# Substitutions in a minibinder against Legionella CheW

The target is the chemotaxis protein CheW from Legionella.

Target sequence: MMSNQSDSEKQLVIFRLQQEEFGIDIMQVREIVPMMIISRLPNAPNHIEGVINLRGRVIPVMNLNERLGLSQFSESIQPKRIVVVEVDEATIGLLVDDVPEILRIAKDKIESSSEIIKKRKNAWYIQGVGKLDTRLIIILDLSEILSLADQNLVENASHGEAHE

Starting binder sequence: MADIKVRREPGVVVLSYGNYVVRIKLPDEGAEVTVRPNGQVVIHADDKTIWIFSLESLLESLDDDDRYATATLVSASDPNRVLTVELRRAE

The predicted pose of the binder on its target:
């Protein structure tokens, strides 16, 4: 039987970047789409691949491998999906390496970064760490990840949305 | 914010949102449909195939002059699976 949201559980969209699993709160996800043609933006930061046209709406796309500094691996990984998220009224697509999974996780299985992480600087993008059986899932703080790119993306998206 | 009303018919889920009606042909009779207040829709097919999309984003694709449109939504988990969606502006 379907279980609606409860205060004891969090529903995560889980995806892979390189060999690690990451998660984001499903409430922050607007849509998950297959790879689409990404139009490059000149002068964009290295972690911004460009924009996509999602049914008439121009959405900036971020390369999470670049944003999180994971591109140091030698193998080129072809992203499999774009996870469209909304954070602080900004809408942005996130390139992920694998097909996302949706899982429920008990909140007591999530260790908050603000409570325990001794090396806060090494964890600037981590909201928490979820333990699901033998899997360790790094839950991303999208507000921190998007803070620098947010202003550029909002400005570009506003110009792209100005169709009367 | 407009309330989203959800009604399930055999093989179809119908979403009413403001002046719009959205009909989604379900992938199977056992499909699970979750609609959240922010307009997120999640559909799970019996074979675990999933779709996640934004109702607001879909409705923005309907031209101001159009009262009706159809769309296809590609599965998040299987690029060969699509859902047919009918978008209608109520009169």
């Amino acid at each position: 039987m379907m279980s609606n949201q409860s205060d004891s559980e969090k529903q995560l969209v889980i995806f892979r970047l390189q060999q690690e699993e990451f998660g984001i709160d499903i409430m922050q996800v607007r849509e998950i789409v297959p790879m689409m043609i990404i139009s490059r933006l000149p002068n964009a930061p290295n972690h911004i691949e460009g924009v996509i046209n999602l049914r008439g709406r121009v959405i900036p796309v971020m390369n999470l491998n670049e944003r999180l500094g994971l591109s140091q691996f030698s193998e080129s990984i072809q992203p499999k999906r774009i996870v469209v998220v909304e954070v602080d009224e900004a809408t942005i697509g996130l390139l992920v390496d694998d097909v996302p999974e949706i899982l429920r996780i008990a909140k007591d299985k999530i260790e908050s970064s603000s409570e325990i992480i001794k090396k806060r600087k090494n964890a600037w993008y981590i909201q928490g760490v979820g333990k699901l059986d033998t899997r360790l899932i790094i839950i991303l703080d999208l507000s921190e990840i998007l803070s620098l790119a947010d202003q550029n993306l909002v400005e570009n998206a506003s110009h792209g949305e100005a169709h009367e | 914010m407009a309330d989203i009303k959800v009604r399930r018919e055999p093989g179809v889920v119908v979403l009413s949102y403001g002046n719009y009606v959205v009909r989604i042909k379900l992938p199977d009779e056992g499909a699970e449909v979750t609609v959240r207040p922010n307009g997120q829709v999640v559909i799970h097919a019996d074979d675990k195939t999933i779709w996640i999309f934004s109702l607001e984003s879909l409705l923005e694709s309907l031209d101001d002059d159009d009262r009706y449109a159809t769309a296809t939504l590609v599965s998040a988990s299987d690029p060969n699976r699509v859902l047919t969606v009918e978008l209608r502006r109520a009169e």

All structures and changes in binding described here are computational predictions, unconfirmed by measurement.

## Binder strands 4 and 6

The first candidate carries I52D. In strand 6 of the starting design, the initial reference, I52 pairs its backbone with target I32 and packs against target I32 and I102. From what the model says, I52D likely diminishes binding greatly. No reliable complex emerges, presumably because burying a carboxylate against two isoleucines is costly.

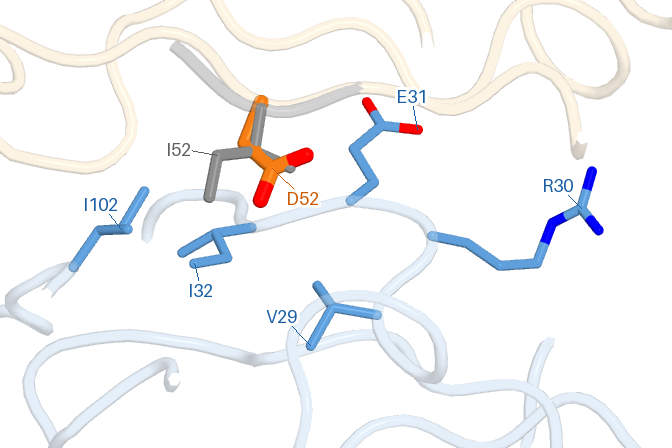
I52D overlaid on the reference pose near target I32 and I102, with the old side chain gray, the new one orange and target residues blue. Only one of the repeated predictions is pictured each time, with dashes for its possible hydrogen bonds; a bond that most other predictions lack is treated as absent in the text.

R36Y/I52V alters the same isoleucine along with R36 in strand 4, which hydrogen-bonds to target Q11 and rests on M27. Following these substitutions, predicted binding is essentially unaltered, and the reference stands. V52 retains the isoleucine's contacts, while Y36 keeps a hydrogen bond to Q11 and lies against target S3, Q11 and I26. Both replacements appear to preserve the relevant chemistry, although opposing effects could cancel.

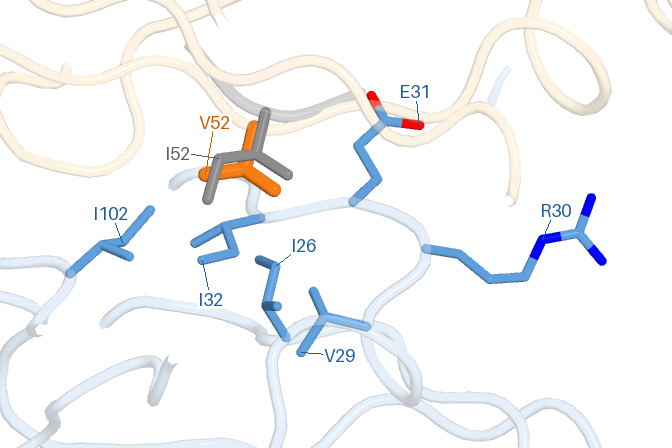
I52V beside target V29, I32 and I102.

## The loop after strand 7

D78A replaces a loop aspartate that only grazes target R81. Its computed effect on binding is a large improvement, and this candidate becomes the reference. A78 is just as peripheral, but binder S77 now packs against target P100, binder P79 against R81, and binder I50 against E101. The loop may settle better without the aspartate, though the contacts of position 78 itself do not explain the gain.

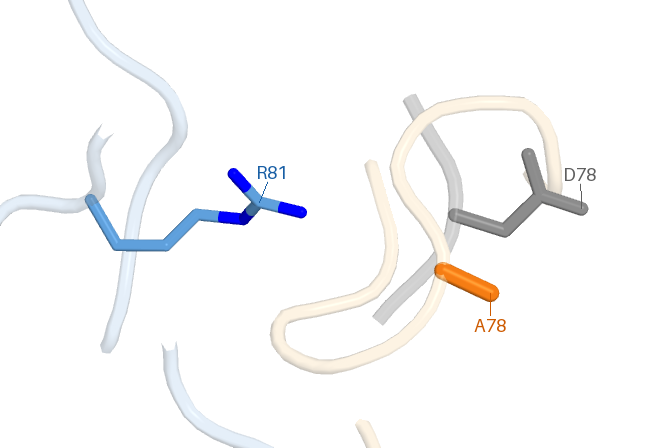
D78A and target R81.

In K48N/A76Y, the strand 6 lysine scarcely reaches target P100, whereas the loop alanine sits against target I32 and hydrogen-bonds through its backbone to R81. The variant is modelled as a severely compromised binder. Its placement on the target is uncertain. Tyrosine may be too large for the alanine's niche, but K48N could also contribute.

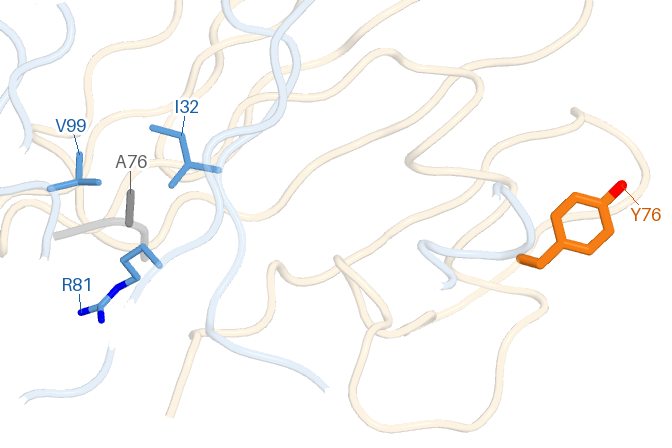
A76Y overlaid on the reference pose, with target I32, R81 and V99.

## Helix 1 and the central strands

S57R changes a helix 1 serine that hydrogen-bonds to target E31 and R55. Versus the reference, this variant is predicted to be much the weaker binder. The new arginine lies against the target's own R57, so charge repulsion probably compounds the loss of the serine's hydrogen bonds.

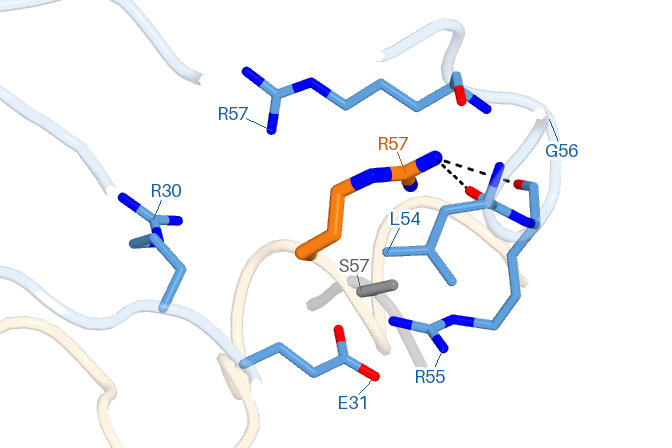
S57R among target E31, R55 and R57.

I50P substitutes a strand 6 isoleucine that packs against target E101 and I102. Introduced into the reference, it produces a large computed loss in binding. The model cannot settle on a bound arrangement. Proline lacks an amide hydrogen and constrains the backbone, so it may distort the strand that pairs with the target.

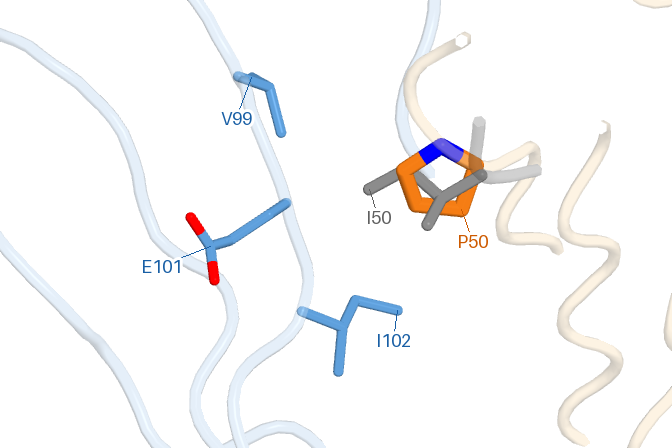
I50P near target V99, E101 and I102.

Q40L acts on strand 5, where the glutamine hydrogen-bonds to the backbone of target I26 and V29. The model indicates that it likely weakens binding sharply. No dependable docking is found. Leucine is similar in size but cannot make these bonds, which suggests that the amide anchors the binder.

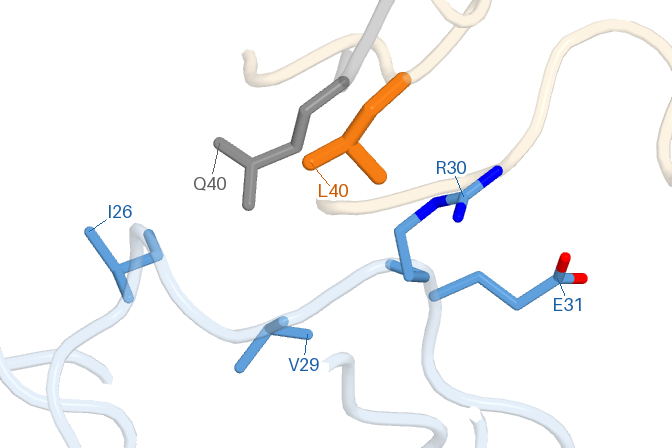
Q40L alongside target I26 and V29.

S54W replaces a strand 6 serine hydrogen-bonded to target R30. Following this substitution, predicted binding is greatly reduced. The complex is again poorly defined, plausibly because the indole both removes the hydroxyl and crowds the paired strands.

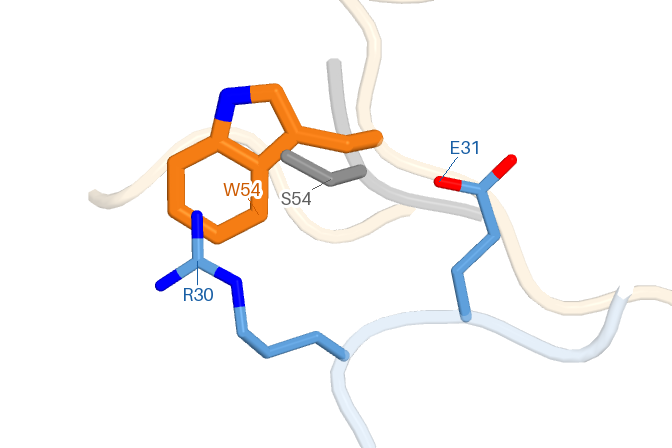
S54W opposite target R30 and E31.

K48A/I50L returns to the lysine at the fringe of target P100 and the isoleucine against target E101 and I102. The expected effect on binding is a large reduction. L50 keeps both partners and A48 has no persistent contact, so the contacts offer little explanation. Both candidates lacking K48 fare badly, hinting at a role for it, but neither isolates it.

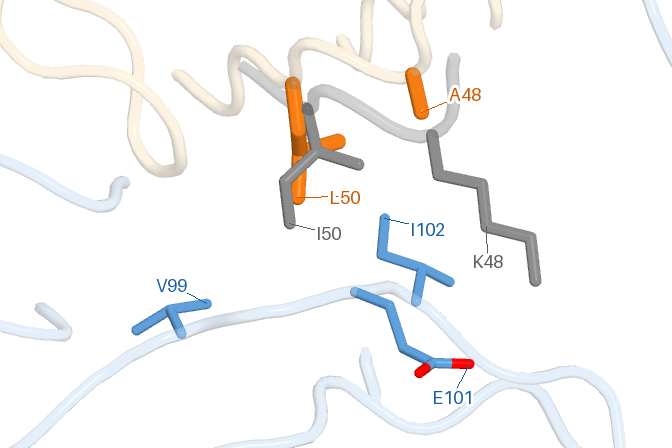
I50L and K48A with target V99, E101 and I102.

I50L/S57T combines the same isoleucine replacement with a change to the serine that bonds to target E31 and R55. This variant behaves in the model as a compromised binder, though less severely than the last. L50 touches only I102, and T57 hydrogen-bonds to target R57 instead of the serine's partners. Binder E60 gains a salt bridge to that arginine, but binder S77 and P79 lose their packing. Leucine's different branching or threonine's extra methyl might shift the fit; their effects cannot be separated.

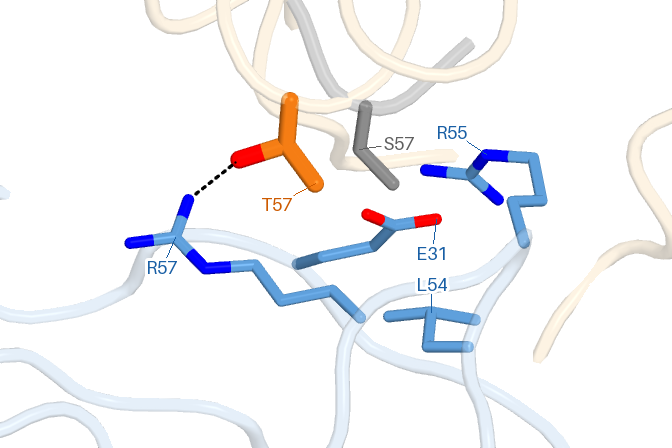
S57T with target E31, R55 and R57.

## Strand 7 and the flanks of the interface

L73E alters a strand 7 leucine in marginal contact with target R55. Versus the reference, it is probably the weaker binder. E73 forms a salt bridge with target R81 and packs against P34, yet binder V74 leaves P34, binder A76 leaves target I32, and binder E56 loses its salt bridge to target R30. The new ion pair seems not to repay these losses.

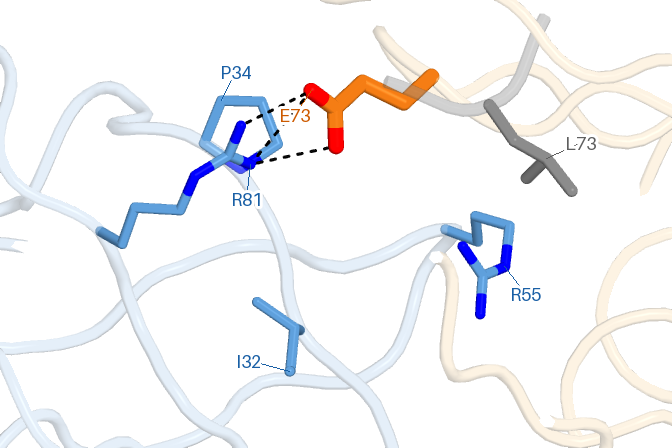
L73E with target I32, P34, R55 and R81.

L73K places the opposite charge at that same lightly contacting leucine. In the reference, it produces a large predicted loss in binding. K73 finds no lasting partner, and binder V74, A76 and S77 lose their packing, although S75 now meets target P34. Since either charge disturbs the neighbouring residues, leucine may serve to position this strand and its loop.

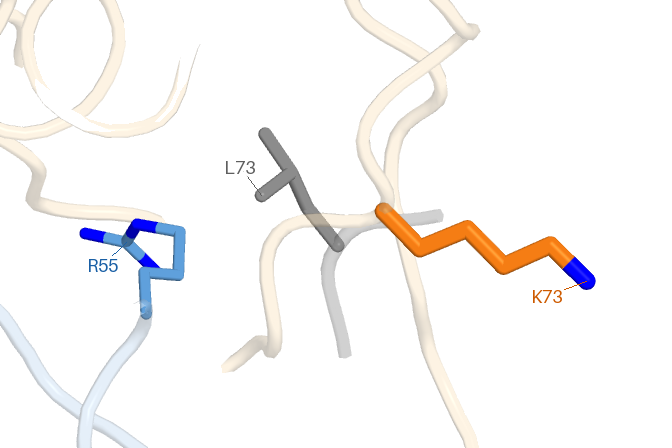
L73K and target R55.

R36A truncates the arginine that engages target Q11 and M27. According to the model, it likely diminishes binding substantially. Alanine makes no stable contact, and binder S77 also parts from target P100. Together with the tolerated tyrosine-containing candidate, this suggests a need for reach and hydrogen bonding more than for charge.

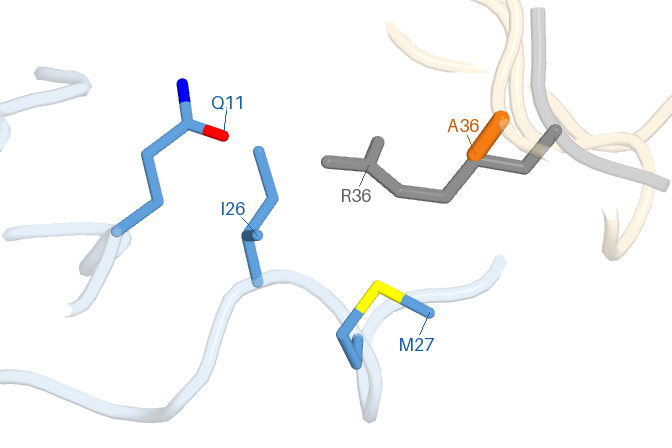
R36A near target Q11, I26 and M27.

L58F/A76R changes a helix leucine that only brushes target R55 and the alanine nestled against target I32 and R81. Following the pair, computed binding is strongly reduced. No credible bound structure results. Arginine, like tyrosine earlier, may overfill position 76, and would bring a positive charge near R81, but L58F is not tested alone.

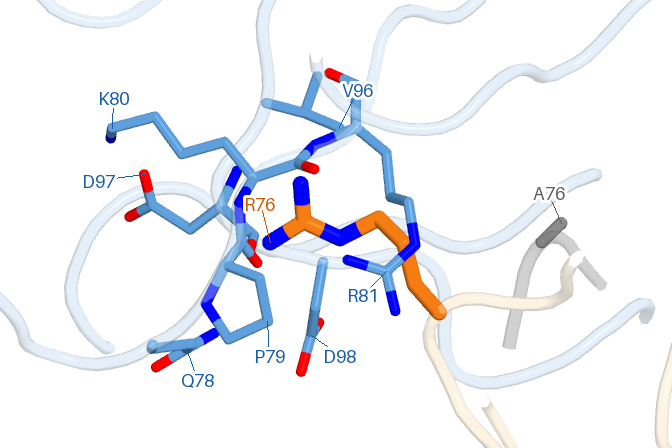
A76R overlaid on the reference pose, with target P79, K80, R81 and D97.

H44E/S61M replaces a strand 5 histidine and a helix serine, which lie just within reach of target I102 and R55, respectively. The predicted effect on binding is an improvement, and both substitutions are carried forward. E44 forms a salt bridge with target R104 and M61 packs against R55, while binder P79 loses its contact with R81. Charge complementarity and added packing could each account for the gain.

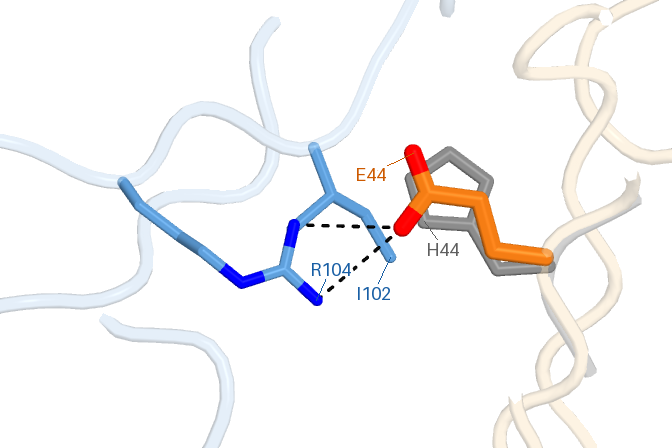
H44E beside target I102 and R104.

## The assembled interface

The best design overall is H44E/S61M/D78A, which is predicted to bind far better than the starting design, with a confidently modelled interface.

Final binder sequence: MADIKVRREPGVVVLSYGNYVVRIKLPDEGAEVTVRPNGQVVIEADDKTIWIFSLESLLEMLDDDDRYATATLVSASAPNRVLTVELRRAE

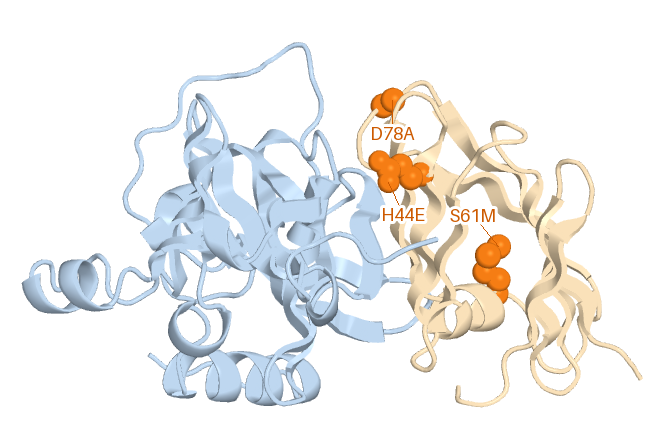
The final complex, with the target pale blue, the binder pale orange and the substituted side chains as orange spheres.

The predictions favor a hydrophobic strand laid along target I32, with isoleucine or possibly valine at binder position 52 and isoleucine at 50 covering target I102. Around this core, they favor retaining the binder's hydrogen-bonding side chains: Q40 for the backbone of target I26 and V29, a long residue at 36 for target Q11, and small serines at 54 and 57 near target R30 and R55.

At the margins, the preferred combination offers glutamate at binder 44 to target R104, which also pairs with binder E32, and methionine at 61 to target R55. The loop near target R81 appears best served by alanines at 76 and 78. The predictions disfavor charge at binder 52 or 73, proline at 50, arginine facing target R57, and bulk at 54 and probably 76.